Changing a minibinder against an Actinomycetes DUF1416 protein

Our target is the DUF1416 domain-containing protein from an Actinomycetes bacterium.

Here is its sequence: MCGANPERTQTGDYAITGTVAVDGVRRPGAYVRLLDKDGEFVAESPTSREGSFAFFAAPGDWTVRLILPTGSIDRRTVLTEKGGASVEFAV

And here is the minibinder we start from: RIEEVWEALRSAAEAIFPDDSEFRLRRDGNRVTLIYRSPRDGSWNTLAVNEKYADRSLVDAQLAALAQ

Folding the sequences together gives this model.
Amino acid sequence: MCGANPERTQTGDYAITGTVAVDGVRRPGAYVRLLDKDGEFVAESPTSREGSFAFFAAPGDWTVRLILPTGSIDRRTVLTEKGGASVEFAV
Amino acid sequence: RIEEVWEALRSAAEAIFPDDSEFRLRRDGNRVTLIYRSPRDGSWNTLAVNEKYADRSLVDAQLAALAQ
Repeated sequence: MCGANPERTQTGDYAITGTVAVDGVRRPGAYVRLLDKDGEFVAESPTSREGSFAFFAAPGDWTVRLILPTGSIDRRTVLTEKGGASVEFAV
Repeated sequence: RIEEVWEALRSAAEAIFPDDSEFRLRRDGNRVTLIYRSPRDGSWNTLAVNEKYADRSLVDAQLAALAQ
């Protein structure tokens, strides 16, 4: 279960969370990459067994990239000081 | 600092995996990669973090999500 820890830091870090489903089925082990506003690599992690992922970052503009053998899919998201962001992939 | 990211990843991996045959750490420039054997299906997975963006708390949060 991704993102269940309530202990966020006081440094202003917030969660970008989401799920990956392929043909209606949650996909574990899919790689998701976090990129900054300039497209620079920030982090990369596989989805959980429930097909979920989480990244923690400061407020700003971010891109989440789903990497599949068939190609990649980008989703832009914005973290604000009001809370985290949710990004869903249904392919 | 890259040393702090490296130590955070190593420390977290040692807490999660039974021994060092289940994980490896690599550094490629400004990127630190944890290569680990998934306890769910035995496949090899990676978790990578850019030192520019990775402070101790961010690394800890990413690894906590992985442990689930």

Every structure and binding effect that follows is predicted by computer, not measured.

Our first mutant is R40L+N50V+D55A, and it sharply weakens predicted affinity. In the parent sequence, our best design so far, binder N50 rests against target F41 and V42 and hydrogen-bonds to the backbone of both. Valine has no side-chain hydrogen bond to offer, which may outweigh any relief from removing like charges near target R49 and D13. The mutant cannot be placed reliably, so that remains a guess.

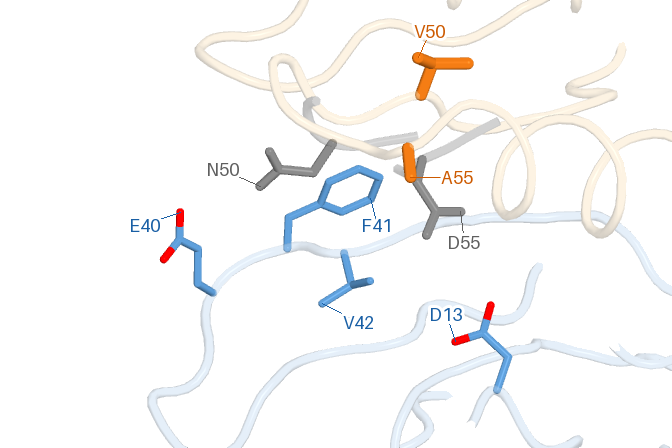
N50V+D55A laid onto the earlier pose near target D13, F41 and V42, with old side chains gray, new ones orange and target residues blue. The close-ups each come from a single predicted structure, whose polar contacts are dashed; the description keeps to bonds found in a majority of the models.

With R40K+L47Y+V49K+D55Y, the modelled interaction loses a great deal of strength. Binder L47 and V49 belong to the third strand, which pairs with a target strand; L47 lies on target S45, and V49 grazes target F41 through A43. A large ring and a new charge might disturb that fit, though again we get no dependable complex.

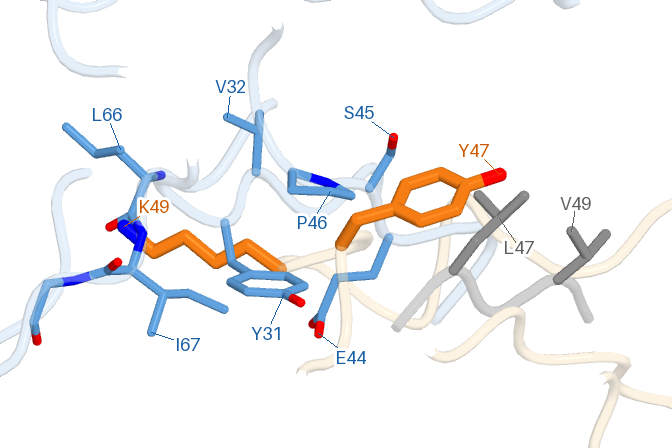
L47Y+V49K laid onto the earlier pose, near target Y31, E44, S45 and P46.

Against the parent sequence, R31E+L47M+Y53W is predicted to lose heavily on binding. Binder Y53, in a loop, hydrogen-bonds to target D36 and nestles against target V42 and W62. Tryptophan is larger and lacks the hydroxyl, so it is a suspect, but we have three changes and no trustworthy new contacts.

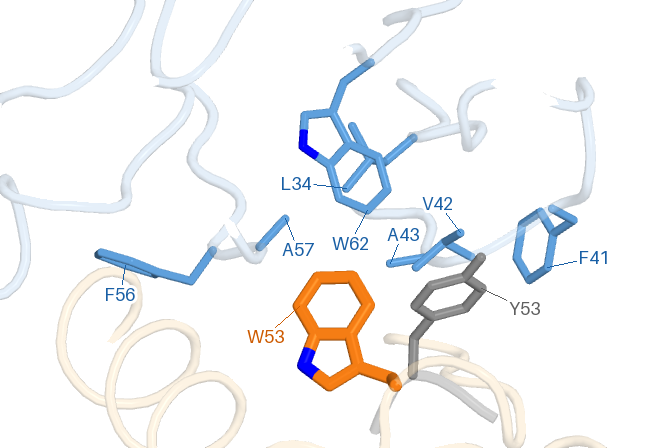
Y53W with target F41, V42 and W62.

Now take S57E alone, which weakens predicted affinity. Binder S57, on the second helix, just brushes target D13. Glutamate would bring a negative charge toward that aspartate, so repulsion is plausible, although the mutant's placement is too uncertain to show it.

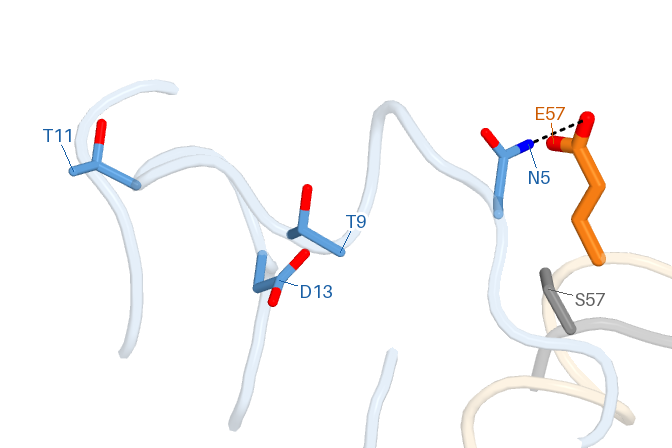
S57E with target T9, T11 and D13.

The interaction made by R31W is computed to be far weaker. Binder R31 reaches from the second strand to lie against target F41. Perhaps a flexible arginine fits that ring where a rigid indole cannot; we have no reliable arrangement to check.

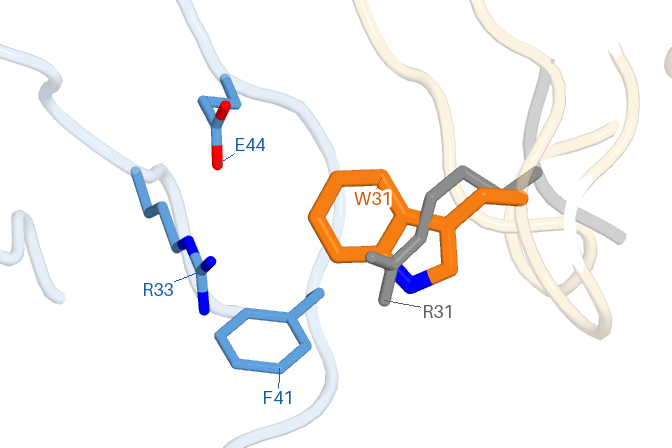
R31W with target R33, F41 and E44.

Against the parent sequence, still our starting design, A61K likely wins on predicted binding. The alanine, on the binder's second helix, touches target F56. Lysine keeps that contact and also reaches target D13 to form a salt bridge. Its hydrocarbon stem seems to suit the ring, and its positive tip the acid. We carry A61K forward.

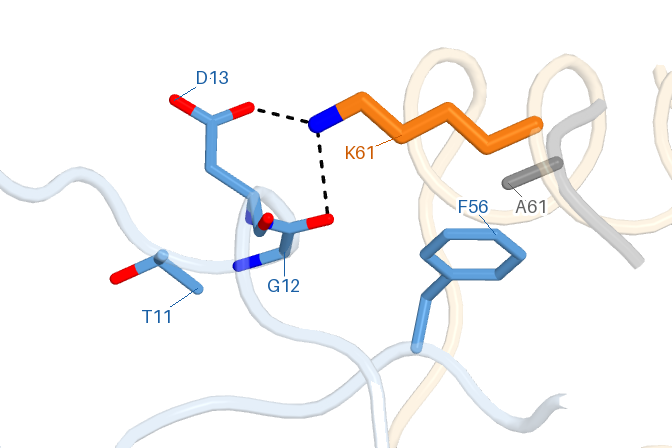
A61K with target G12, D13 and F56.

Next is E7R+A8L+K61R+A65V, which lowers expected affinity. Binder positions 7 and 8, on the first helix, make no lasting target contact before or after. Binder V65 gains a firmer contact with target F56, while R61 stays on that ring but loses the salt bridge to target D13. That loss could explain the result, though the distant changes may also matter.

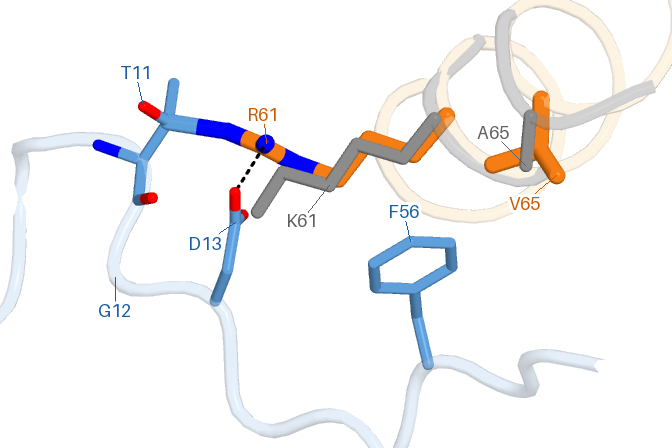
K61R+A65V with target G12, D13 and F56.

With L58I, the modelled interaction gains strength over the parent sequence. This second-helix side chain moves from target F56 to target T11, and binder L47 loses its contact with target S45. Isoleucine branches closer to the backbone and may fit better beside the target loop, but the contacts do not clearly explain the gain. L58I joins the parent sequence.

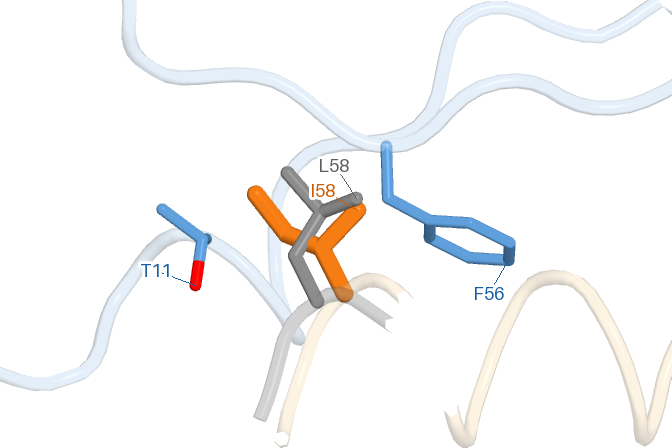
L58I with target T11 and F56.

Against that new parent, K52R+Y53F+D55H is predicted to lose by a wide margin. In this binder loop, K52 forms a salt bridge with target E40 that arginine does not keep. Phenylalanine still touches target D36 and V42 and adds E40, but gives up the D36 hydrogen bond and the contact with target W62. Binder H55 finds no steady partner. The lost polar contacts probably matter, however conservative the first two swaps look.

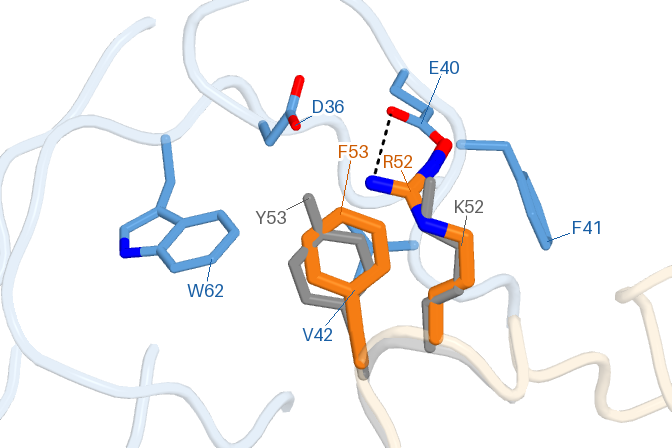
K52R+Y53F with target D36, E40, V42 and W62.

Consider V49L+I58A+K61A+Q62F, which greatly weakens computed affinity. The two alanines withdraw from target T11, G12 and, largely, F56. Binder Q62 hydrogen-bonds to the backbone of target A54 and F56 and leans on F55, whereas phenylalanine merely skims target A43. Binder position 49 stays marginal. The likeliest reading is that the second helix loses its hold.

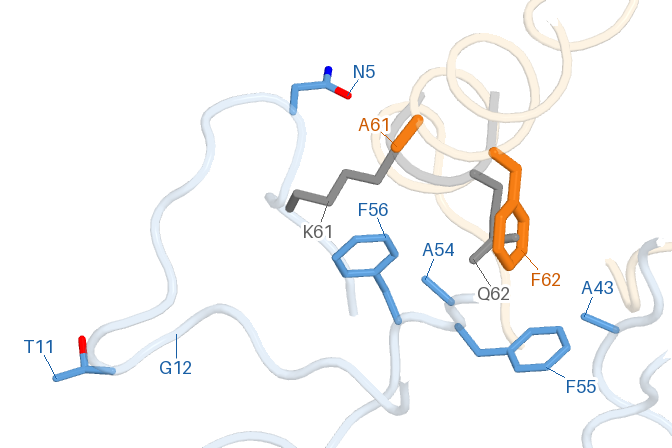
K61A+Q62F with target G12, A54, F55 and F56.

The interaction made by R31Q+R40A+N50S loses predicted strength. Binder Q31 still lies on target F41, and A40 settles against target R49. Binder S50 keeps the backbone pairing with target V42 but drops the hydrogen bond to the F41 backbone. Serine may be too short to reach, though we never see it tested alone.

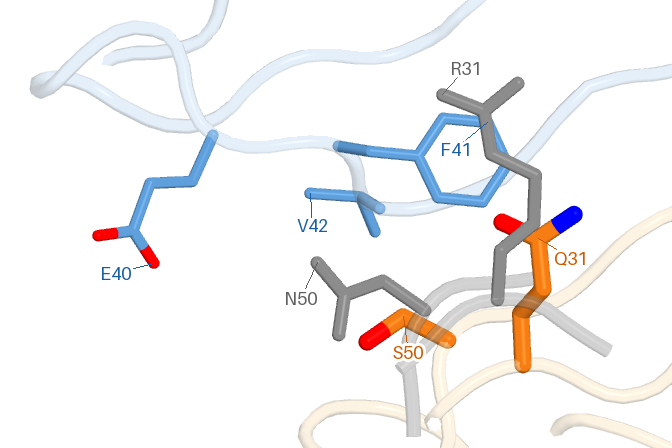
R31Q+N50S with target E40, F41 and V42.

Against the parent sequence, R40Y likely ties on computed binding. The binder's loop arginine now only grazes target P28, G29 and R49. Tyrosine rests against R49, and elsewhere binder K61 gains a hydrogen bond to the backbone of target G12. These contacts bring no clear advantage, so the parent stays.

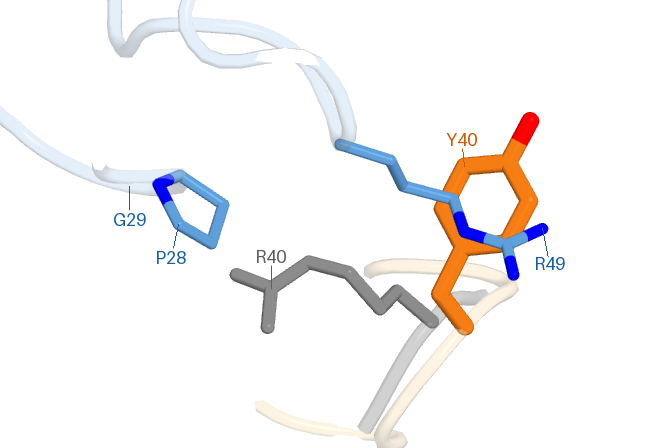
R40Y with target P28, G29 and R49.

Now look at Y36F+R40Y+N45Y+D55T, which improves predicted affinity. On the binder's third strand, N45 hydrogen-bonds to target Y31 and touches P46; tyrosine trades that bond for broad contact across target G29, Y31 and P46. Binder Y40 meets target R49, and binder L47 returns to target S45. Binder position 36 still only skims target P46, and T55 has no steady contact. Since R40Y alone ties, the ring at binder position 45 is an appealing explanation, but nothing isolates it. We keep all four changes.

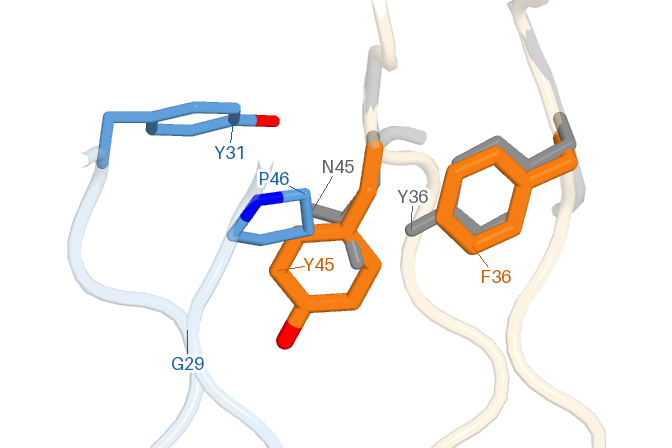
Y36F+N45Y with target G29, Y31 and P46.

With A48T, the modelled interaction keeps about the strength of the parent sequence. Either residue, on the binder's third strand, touches target F41 and pairs with the backbone of target E44, a bond that needs no particular side chain. Binder Q62 slips off target F55. We leave the parent as it is.

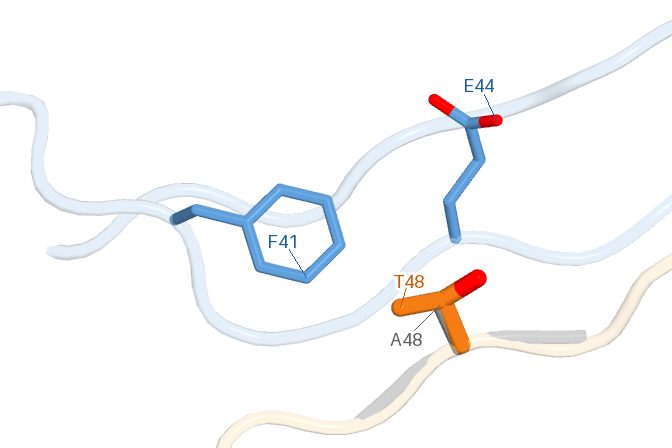
A48T with target F41 and E44.

Against the same parent, A48T+V49L+A65V is expected to win on binding. Binder positions 48 and 49 keep their contacts, and Q62 again leaves target F55. On the second helix, valine sits against target A54 and F56, which alanine hardly reaches. That added hydrophobic contact may be the reason, although A65V also appears in an earlier losing mutant and is never tested alone. All three changes go forward.

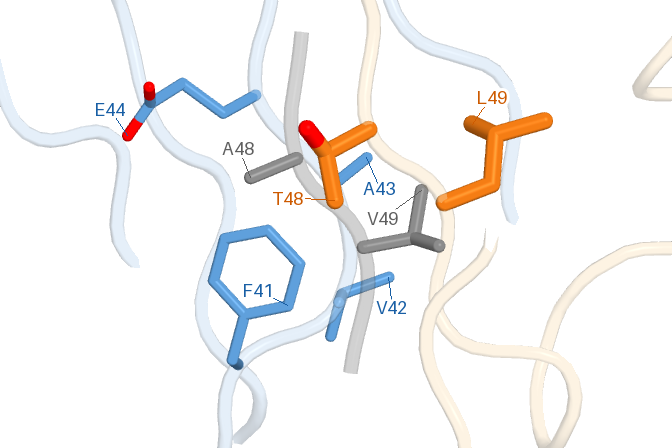
A48T+V49L with target F41, V42, A43 and E44.

Then comes D19P+S57E+L66V, which weakens predicted affinity. Binder P19 stays clear of the target, and V66 only brushes target S45 and P46. Binder E57 sits close to the like charge of target D13, supporting our earlier suspicion of repulsion. Binder I58 also loses the contacts it has by now with target D13 and F56, and renewed contacts from binder Q62 to target F55 and F56 apparently do not compensate.

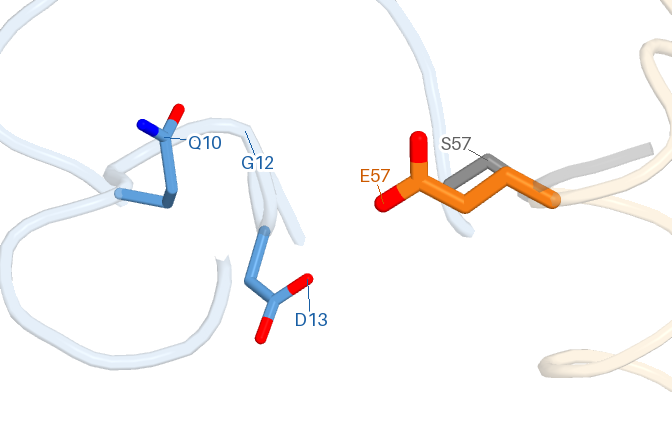
S57E with target Q10, G12 and D13.

The interaction made by L47I+I58V+K61W+L66A loses much of its computed strength. Binder W61 spreads from target F56 onto P6, A15, A54 and F55, but the whole binder shifts. Its I47 loosens from target S45, its V58 lacks the contact with target D13, and its V65 exchanges target F56 for target F53. Binder A66 hardly touches anything. The bulky indole may gain its contacts at its neighbours' expense.

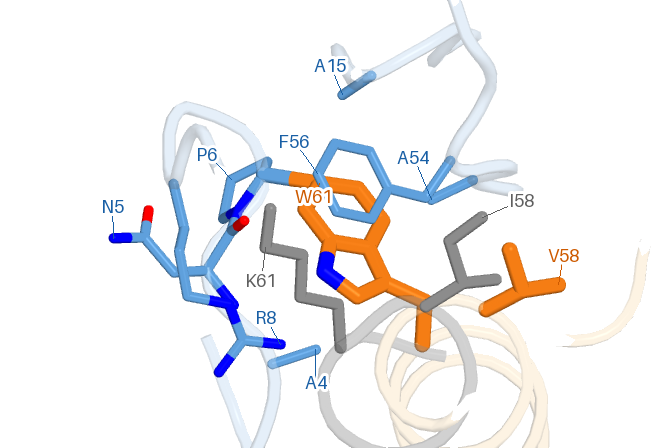
I58V+K61W with target P6, A15, A54 and F56.

Our best design therefore carries Y36F+R40Y+N45Y+A48T+V49L+D55T+L58I+A61K+A65V. It is predicted to bind far better than the start, and its interface is modelled with confidence.

Here is its sequence: RIEEVWEALRSAAEAIFPDDSEFRLRRDGNRVTLIFRSPYDGSWYTLTLNEKYATRSIVDKQLAVLAQ

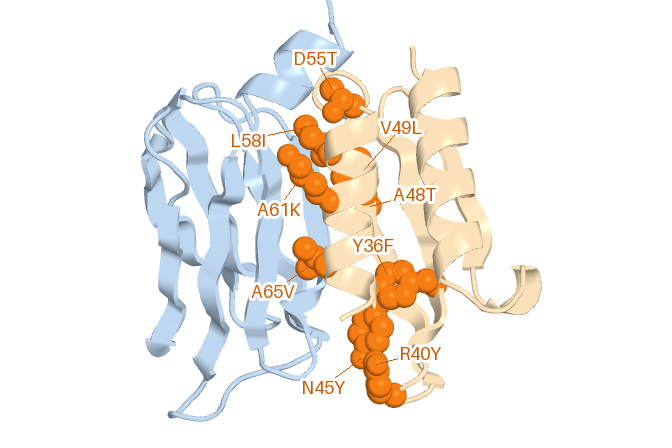
The whole final complex, with the target pale blue, the binder pale orange and side chains that differ from the start as orange spheres.

So what does this target want? The predictions favor a binder strand that hydrogen-bonds through positions 46, 48 and 50 to target Y31, E44 and V42. Around it, they favor binder R31 against target F41, leucine at 47 against target S45, and asparagine at 50 reaching the F41 backbone. In the following loop, they favor lysine at 52 for target E40 and tyrosine at 53 for target D36 and W62. Binder tyrosines at 40 and 45 cover target R49 and the G29 and P46 patch, though their support, like much of this evidence, comes from combined changes.

On the binder's second helix, the predictions favor moderate bulk around target F56: isoleucine at 58, lysine at 61 and valine at 65, with glutamine at 62 bonding to the backbone of target A54. The lysine helps on its own, although its salt bridge to target D13 is absent from the final model. They disfavor glutamate at binder position 57 and tryptophan at 31, along with combinations that put tryptophan at 53 or 61 or strip the polar contacts from 50, 52, 53 or 62.